# Designing a minibinder against a staphylococcal DUF1542 protein

The target is a DUF1542 domain-containing protein from *Staphylococcus saccharolyticus*; the sequence shown may be one domain of it.

Target sequence: MEATNTHAQQQKQQIQANNNSTTEEKAQAEQNVDEAVATPATKVKDDARVAIEAKMTAQLQQINSNNIATTEEKEVAINNVNTHKQDALDDINSASSTQDVRTTQQNGINTINQDQPNAVKKKVTRMQLSQKAQEKKDQIG

Starting binder, our first reference: MSERLREVVEELEAQGFEPAKTLPFGDDYILIIFLNKKPDLPPPYFAAAVLARKDTLEPVKVLYFDKDGNIIEVEEFN

Modelled complex:
Amino acid sequence: MEATNTHAQQQKQQIQANNNSTTEEKAQAEQNVDEAVATPATKVKDDARVAIEAKMTAQLQQINSNNIATTEEKEVAINNVNTHKQDALDDINSASSTQDVRTTQQNGINTINQDQPNAVKKKVTRMQLSQKAQEKKDQIG
Amino acid sequence: MSERLREVVEELEAQGFEPAKTLPFGDDYILIIFLNKKPDLPPPYFAAAVLARKDTLEPVKVLYFDKDGNIIEVEEFN
């Protein structure tokens, strides 16, 4: 994908510089290159956007199912999810290679995964501290 | 809803997925997001998404996701 996209960019630049072709021939050749490259990149971007929407949907359900957080804490987390989802979609739309799309998808998913009410974050921290204390106890004997 | 789309939805529901969100996807498609309510069953799919044409409601593909949001399987239709 990335090598194909790079070659298409170079080929497109070569077509533009060619003075032996008519304007219509250059336009057709450019369109042919764009079609050959765009289909794989478009599919990767579409799939990445679907993954972001699915992650947001799962995260919102998780937040709404929380029985510890206040309504206000949930609303903050939900707003964060929506903001980070849109940021990820914007970054996917702006990506120039399939590797950038995959990286942006992963970053967006990881960011959305962190969008939790403060009460959940405090609970996880307490569990991690208790587990670490047990591990140290086992180590020392 | 098209007959094929209904069959896809019923198959997902039989696997333990429930529809959670429907949204437009581009100008020509709709996207139906499903979340797995039986996550203990193999394979360990966390979520699924059905992409369907907006005008005909014919399914185009189904994507399956793990708990980290990675695409682990894609089923494409004609």

Every structure and every binding outcome here is computed, a reasonable guess from a model rather than a laboratory measurement.

## Tyr29 to Arg

Suppose we change Tyr29, on the binder's second strand, to Arg. Does this candidate retain, exceed or fall short of the reference's predicted binding? It is predicted to exceed it. Tyr29 has no lasting contact with the target, whereas Arg29 forms a salt bridge with the target's Asp46. The likely reason is charge: a positive side chain now meets a negative one. Arg29 is carried forward, and this candidate becomes the reference.

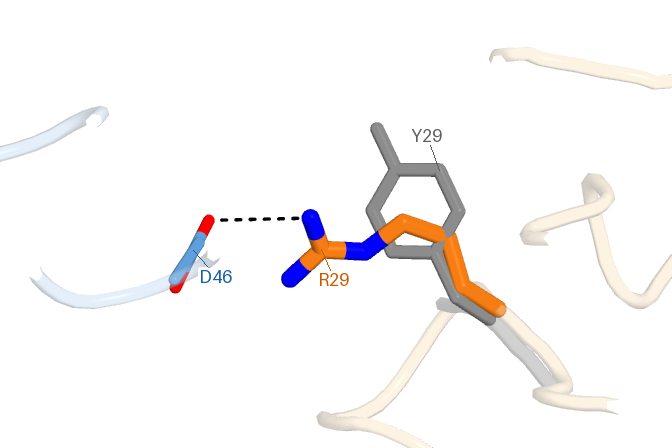
Tyr29 to Arg beside the target's Asp46, with the old side chain in gray, the new one in orange and the target in blue. Throughout, dashed lines are the polar contacts of just the one model drawn; the text counts only contacts that most of the models share.

## Ala49 to Leu

Does changing Ala49, on the binder's third strand, to Leu reduce how well the binder is expected to hold the target? Yes, the predicted hold is greatly reduced. Ala49 makes only slight contact with the target's Val50. With Leu49 the model finds no binding arrangement it trusts, so there are no new contacts to compare. Leu is much larger than Ala, and crowding may be the problem, but that is an inference. The reference stays as it was.

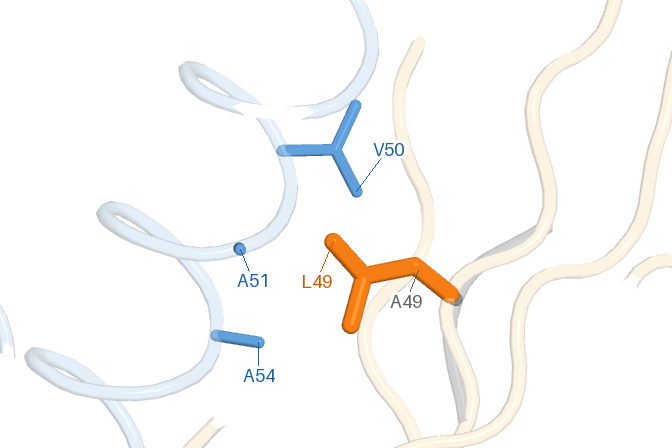
Ala49 to Leu near the target's Val50, Ala51 and Ala54, with the variant laid onto the earlier design's pose.

## Met1 to Pro, Ile33 to Val, Lys61 to Arg, Gly69 to Ala

True or false: with Met1 to Pro, Ile33 to Val, Lys61 to Arg and Gly69 to Ala together, the candidate is predicted to outperform the reference? False; the two are expected to tie. Residue 1 touches nothing lasting on the target before or after. Val33, on the second strand, still rests against the target's Ala54 and Thr57. Arg61, on the fourth strand, keeps the salt bridge to Asp47 and also lies along Lys43. Ala69, in a loop, settles against Ile109, which Gly69 only grazes. The main contacts survive, which fits a tie. None of the four is carried forward.

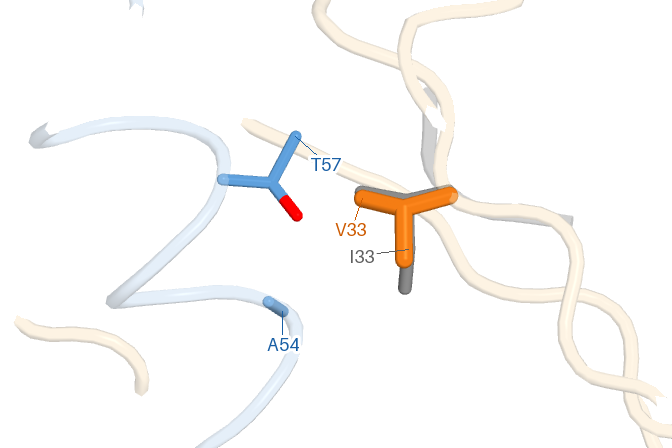
Ile33 to Val beside the target's Ala54 and Thr57.

## Ala20 to Gln, Leu31 to Phe, Lys37 to Ser, Asp68 to His

Now take Ala20 to Gln, Leu31 to Phe, Lys37 to Ser and Asp68 to His in one candidate. Does it retain, exceed or fall short of the reference's predicted binding? It is predicted to fall far short. In the reference, Leu31 on the second strand lies against the target's Val50 and Glu53, and Lys37 in a loop hydrogen-bonds to Gln61. Ala20 and Asp68 make only passing contact, with Thr57 and Ile109. The candidate yields no trustworthy bound pose, so its contacts cannot say which change does the damage. The reference stands.

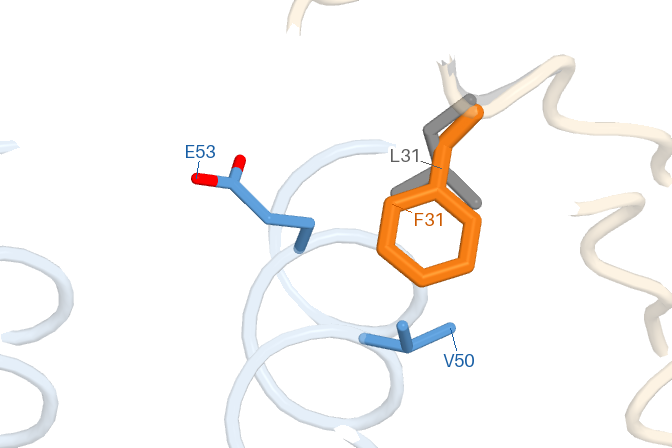
Leu31 to Phe near the target's Val50 and Glu53, with the variant laid onto the earlier design's pose.

## Phe25 to Leu

Would changing Phe25, on the binder's first strand, to Leu weaken the expected grip on the target? Yes, and by a large margin in the prediction. Phe25 lies against three target residues, Asp46, Arg49 and Val50; Leu25 keeps only Arg49. Leu is also greasy, but it is smaller and lacks the flat aromatic ring, so it probably covers less of this surface. Phe25 stays in the reference.

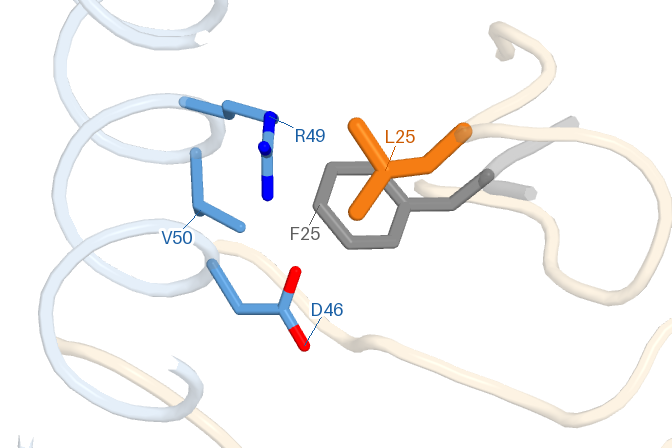
Phe25 to Leu beside the target's Asp46, Arg49 and Val50.

## Ile33 to Val

True or false: Ile33 to Val, now tried alone, is predicted to beat the reference? False; a tie is expected. Val33 keeps its neighbor's contacts with the target's Ala54 and Thr57, and the binder's Lys21 also comes to rest against Thr57. Val is only slightly smaller than Ile and just as nonpolar, which probably explains why so little changes. Ile33 remains in the reference.

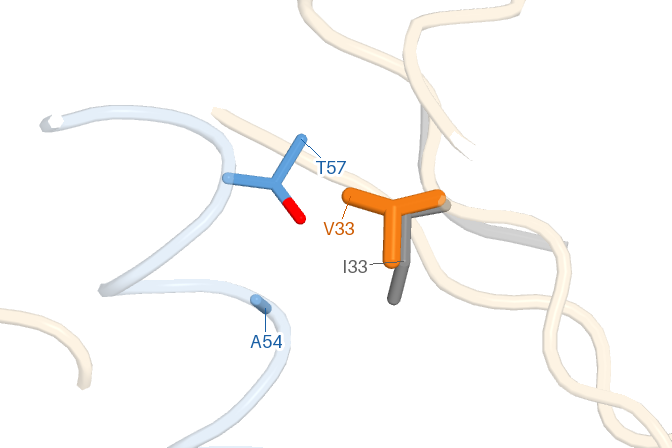
Ile33 to Val, tried alone, beside the target's Ala54 and Thr57.

## Phe25 to Lys

Return to the first strand and change Phe25 to Lys. Is the candidate predicted to retain, exceed or fall short of the reference's binding? It falls far short in the prediction. The contacts with the target's Asp46, Arg49 and Val50 disappear, and Lys25 sits close to Arg49, another positive charge. Elsewhere, the binder's Arg29 loses its salt bridge to Asp46, and Leu31 loses Glu53. Repulsion between like charges, along with the lost greasy surface, is a plausible cause. The reference is unchanged.

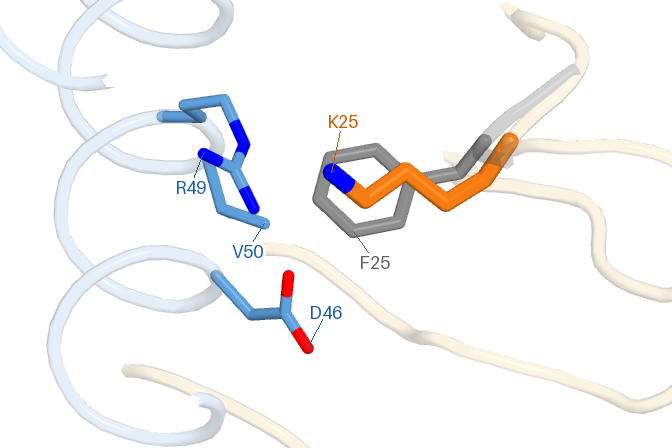
Phe25 to Lys beside the target's Asp46, Arg49 and Val50.

## Lys21 to Tyr, Leu23 to Thr, Lys61 to Arg, Leu63 to Tyr

Do Lys21 to Tyr, Leu23 to Thr, Lys61 to Arg and Leu63 to Tyr, made together, loosen the expected hold on the target? No, the predicted hold becomes firmer. On the first strand, Tyr21 covers the target's Met56 and Thr57, where Lys21 reached only Met56, while Thr23 makes weaker contact with Glu53 than Leu23 did. On the fourth strand, Tyr63 keeps Asp47 and Val50 and adds a hydrogen bond to Asp47. Arg61 gives up the salt bridge to Asp47 and lies against Lys43 despite the matching charge. Ile33 gains Glu53, and Phe46 loses Ala58. The two tyrosines offer both a ring and a polar group, which may help, but the four changes cannot be separated here. All four are carried forward, and this candidate is the new reference.

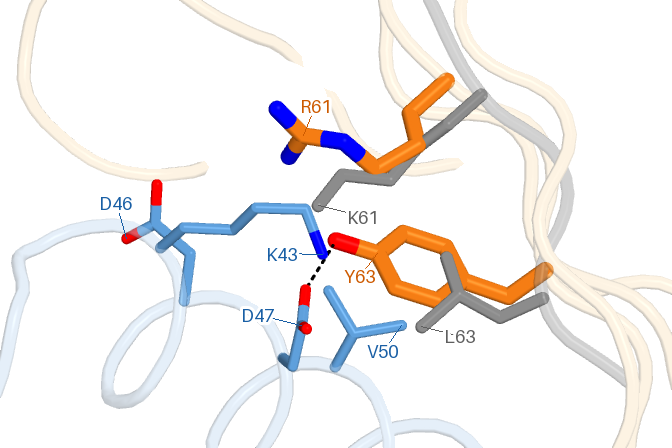
Leu63 to Tyr and Lys61 to Arg near the target's Lys43, Asp46, Asp47 and Val50.

## Thr23 to Met, Arg29 to Thr, Leu35 to Phe, Lys37 to Glu

True or false: a candidate with Thr23 to Met, Arg29 to Thr, Leu35 to Phe and Lys37 to Glu is predicted to outperform the reference? False; it is expected to do far worse. Met23 gains a fuller contact with the target's Glu53, and Phe35, on the second strand, still covers Thr57, Ala58 and Gln61. But Thr29 loses the salt bridge to Asp46, and Glu37 loses the hydrogen bond to Gln61. Tyr21 also leaves Met56, and Ile33 leaves Glu53. The lost polar links may contribute, though no single change can be blamed. The reference stays.

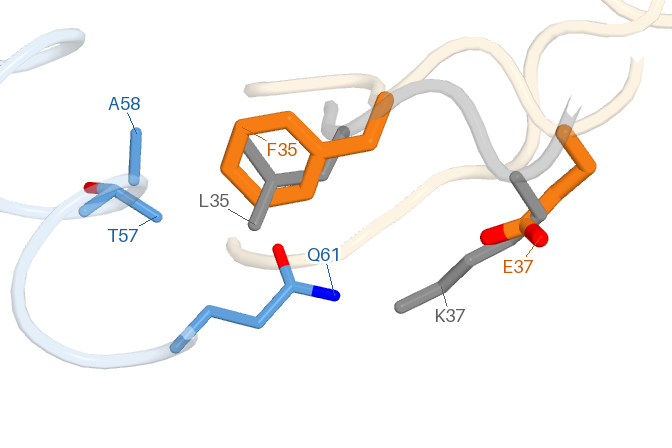
Leu35 to Phe and Lys37 to Glu near the target's Thr57, Ala58 and Gln61.

## Leu31 to Tyr

What if Leu31, on the second strand, becomes Tyr: does the candidate retain, exceed or fall short of the reference's predicted binding? It is predicted to fall far short. Leu31 touches the target's Val50 and Glu53; Tyr31 keeps only Val50. The binder's Phe46 regains Ala58, evidently not enough to compensate. Tyr is bulkier and more polar than Leu, so it may simply fit this spot poorly. Leu31 remains.

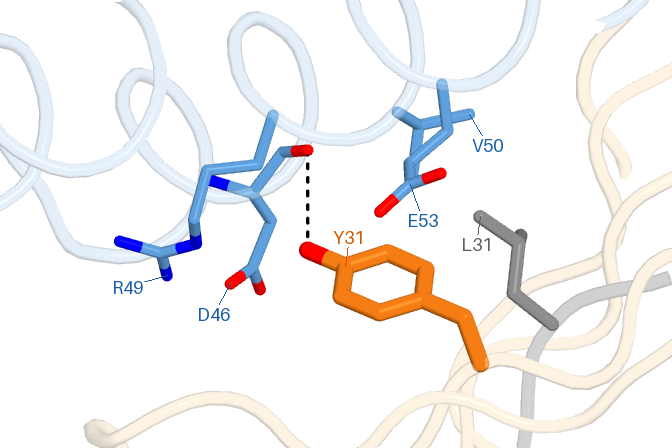
Leu31 to Tyr near the target's Asp46, Arg49, Val50 and Glu53.

## Arg61 to His

Does Arg61 to His, on the fourth strand, cost the binder any of its expected hold? No, the predicted hold is essentially unaffected. Arg61 lies along the target's Lys43; His61 only grazes it. Lys37 also loses its hydrogen bond to Gln61. Since Arg61 sits beside a like charge, its contact may have been worth little in the first place. Arg61 stays in the reference.

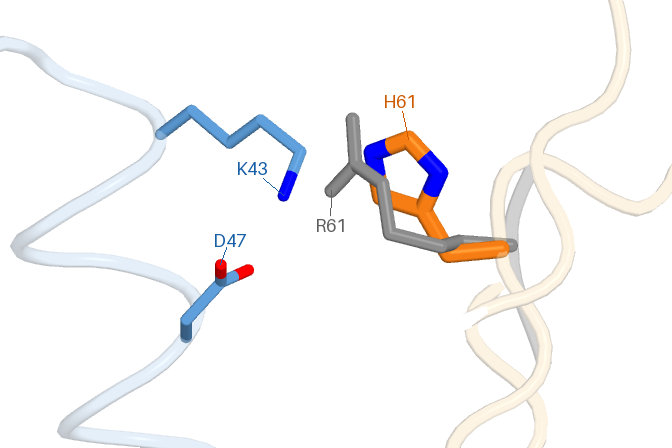
Arg61 to His near the target's Lys43 and Asp47.

## Thr23 to Lys, Arg29 to Thr, Tyr63 to Ala, Asn70 to Tyr

True or false: Thr23 to Lys, Arg29 to Thr, Tyr63 to Ala and Asn70 to Tyr together are predicted to improve on the reference? False; the candidate is expected to do far worse. There are gains: Lys23 forms a salt bridge with the target's Glu53, though near the like-charged Lys85, Arg61 pairs with Asp47, and Phe46 reaches Ala58. Tyr70, in a loop, touches Gln106 as lightly as Asn70 did. Against that, Thr29 loses Asp46, Ala63 loses both Asp47 and Val50, and Ile33 loses Glu53. Ala63 is probably too small to reach the target, but its share of the loss is not isolated. The reference stands.

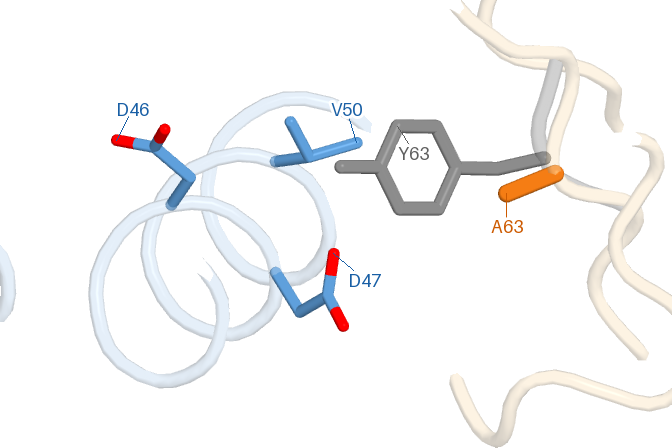
Tyr63 to Ala near the target's Asp46, Asp47 and Val50.

## Tyr21 to Arg, Thr23 to Pro, Ile33 to Val, Tyr63 to Phe

Consider Tyr21 to Arg, Thr23 to Pro, Ile33 to Val and Tyr63 to Phe. Does this candidate retain, exceed or fall short of the reference's predicted binding? It is predicted to retain it. Arg21 still covers the target's Met56 and Thr57, hydrogen-bonds to Thr57 and to the backbone of Glu53, and forms a salt bridge with Glu53, though Lys85 is a like charge nearby. Pro23 rests against Glu53, which Val33 gives up. Phe63 keeps Asp47 and Val50 but loses the hydrogen bond to Asp47, while Arg61 gains a salt bridge there. Lys37 loses Gln61. Gains and losses plausibly cancel. Nothing is carried forward.

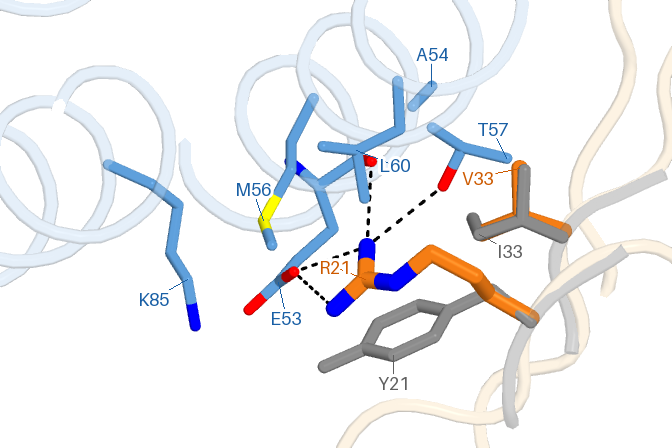
Tyr21 to Arg and Ile33 to Val near the target's Glu53, Ala54, Met56, Thr57 and Lys85.

## Phe25 to Glu

Does putting Glu in place of Phe25 reduce the expected hold on the target? No, the predicted hold is about the same. The binder shifts on the target, however. Glu25 lies against Arg49, its opposite charge, and against Glu53, a like charge. Tyr21 gains hydrogen bonds to Glu53 and Thr57 but no longer lies against Thr57; Ile33 loses Ala54 and Thr57; Phe46 gains Ala58. Attraction to Arg49 may help Glu where Lys failed, but with the whole pose moved, the contacts do not settle it. Phe25 stays.

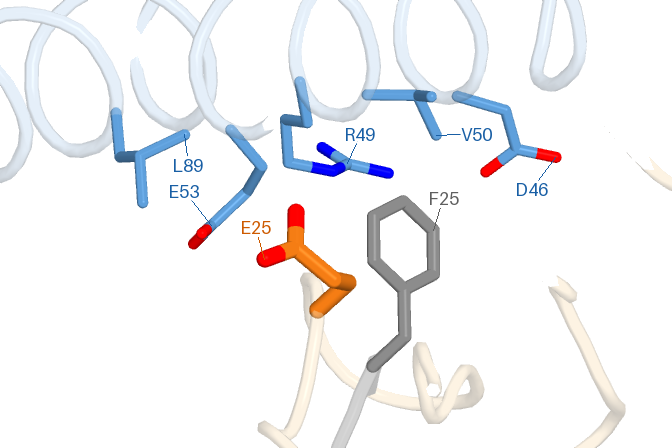
Phe25 to Glu near the target's Asp46, Arg49, Val50 and Glu53.

## Leu35 to Tyr

True or false: Leu35 to Tyr, on the second strand, is predicted to outperform the reference? False; it is expected to do far worse. Leu35 spans the target's Thr57, Ala58 and Gln61, while Tyr35 keeps only Gln61. Lys37 loses its hydrogen bond to Gln61 as well. The larger, more polar side chain probably suits this greasy contact less well. Leu35 remains.

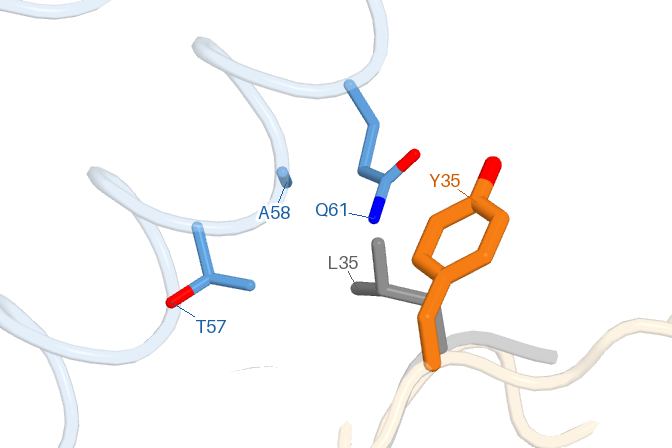
Leu35 to Tyr beside the target's Thr57, Ala58 and Gln61.

## Tyr21 to His, Tyr63 to Lys, Ile71 to Leu, Glu76 to Met

With Tyr21 to His, Tyr63 to Lys, Ile71 to Leu and Glu76 to Met combined, does the candidate retain, exceed or fall short of the reference's predicted binding? It is predicted to fall far short. His21 still touches the target's Met56 and Thr57, and Lys63 forms a salt bridge with Asp47 but loses Val50. Leu71, in a loop, loses Asp47, and Met76, on the fifth strand, loses the salt bridge to Lys43, as an uncharged side chain must. The pose shifts too, and Arg29 loses Asp46 while Ile33 loses Glu53. The blame cannot be divided among the four. The reference is unchanged.

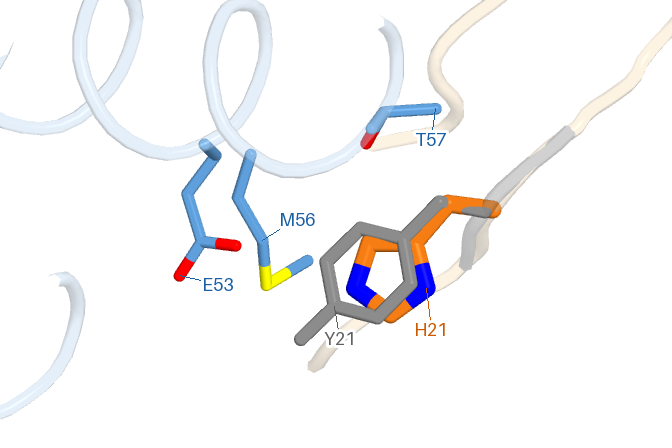
Tyr21 to His near the target's Glu53, Met56 and Thr57, with the old binder laid onto the new pose.

## Ile33 to Leu, Lys37 to Gly, Tyr63 to Asp, Glu76 to Asp

Do Ile33 to Leu, Lys37 to Gly, Tyr63 to Asp and Glu76 to Asp together weaken the expected hold? Yes, the predicted hold drops sharply. Leu33 keeps the target's Glu53, Ala54 and Thr57. Gly37, with no side chain to offer, loses Gln61; Asp63 only brushes Val50 and loses Asp47; and Asp76 loses the salt bridge to Lys43, perhaps because it is shorter than Glu. Arg61 trades its contact with Lys43 for a salt bridge to Asp47, and the backbone of the binder's Lys67 hydrogen-bonds to Lys55. These gains do not rescue the candidate, and no one loss is isolated. The reference stays.

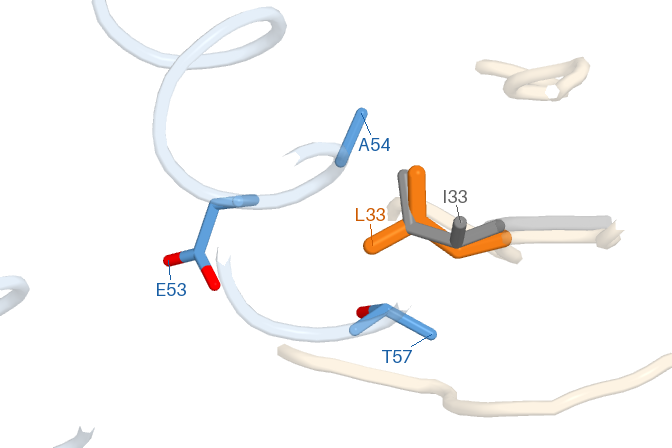
Ile33 to Leu beside the target's Glu53, Ala54 and Thr57.

## Leu35 to Met

True or false: Leu35 to Met is predicted to outperform the reference? False; the two are expected to tie. Met35 touches the same three target residues as Leu35: Thr57, Ala58 and Gln61. Both side chains are nonpolar and similar in size, a likely reason for the match. Leu35 is kept.

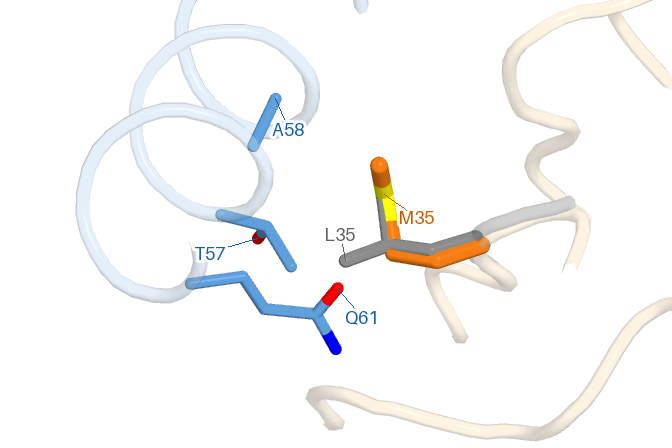
Leu35 to Met beside the target's Thr57, Ala58 and Gln61.

## The overall best

The best design overall is the reference that has stood since Tyr21, Thr23, Arg61 and Tyr63 came in together on top of Arg29. It is predicted to bind better than the starting design, and the model is confident in its interface.

Final binder sequence: MSERLREVVEELEAQGFEPAYTTPFGDDRILIIFLNKKPDLPPPYFAAAVLARKDTLEPVRVYYFDKDGNIIEVEEFN

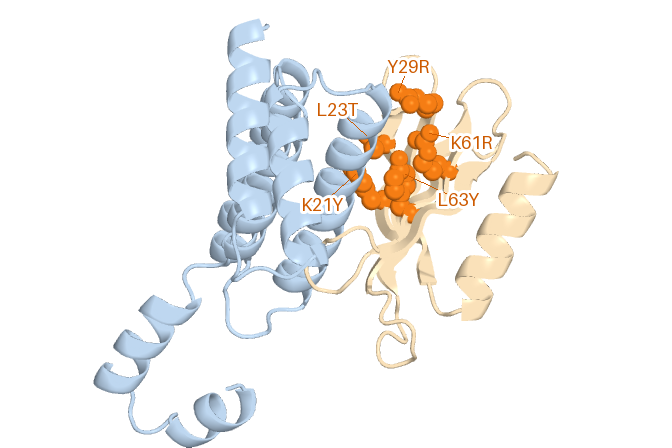
The whole final complex, with the target in pale blue, the binder in pale orange and the side chains that differ from the start as orange spheres.

## What this target wants from a binder

The predictions favor a greasy center with charged and polar contacts around it. On the binder's second strand, position 31 favors Leu: Tyr alone does far worse, and Phe fails only in a mixed candidate. Position 33 accepts Ile or Val. Position 35 accepts Leu or Met, but not Tyr.

Position 25 favors Phe over Leu or Lys. Glu ties there, but only with a shifted pose, so the position is not strictly greasy. Position 49 favors a small Ala over Leu.

Among charges, Arg29 facing the target's Asp46 is the best-supported gain, since it was tested alone. Both candidates that replace it with Thr do far worse, though other changes accompany it. Glu76 facing Lys43 looks worth keeping, with the same caution. Position 61 is tolerant: Arg and His tie.

At position 63, an aromatic side chain near Asp47 and Val50 looks favorable: Tyr is in the best design, and Phe appears in a tie. Ala, Lys and Asp appear only in candidates that do far worse, always with other changes. Position 21 can carry Tyr or, in a mixed candidate that ties, Arg. Lys37's bond to Gln61 seems dispensable, since it is lost in two ties, yet replacing Lys37 itself has only been seen in poor mixed candidates.

What to avoid, then, is a bulky polar ring at 31 or 35, added bulk at 49, and a positive charge at 25 beside Arg49.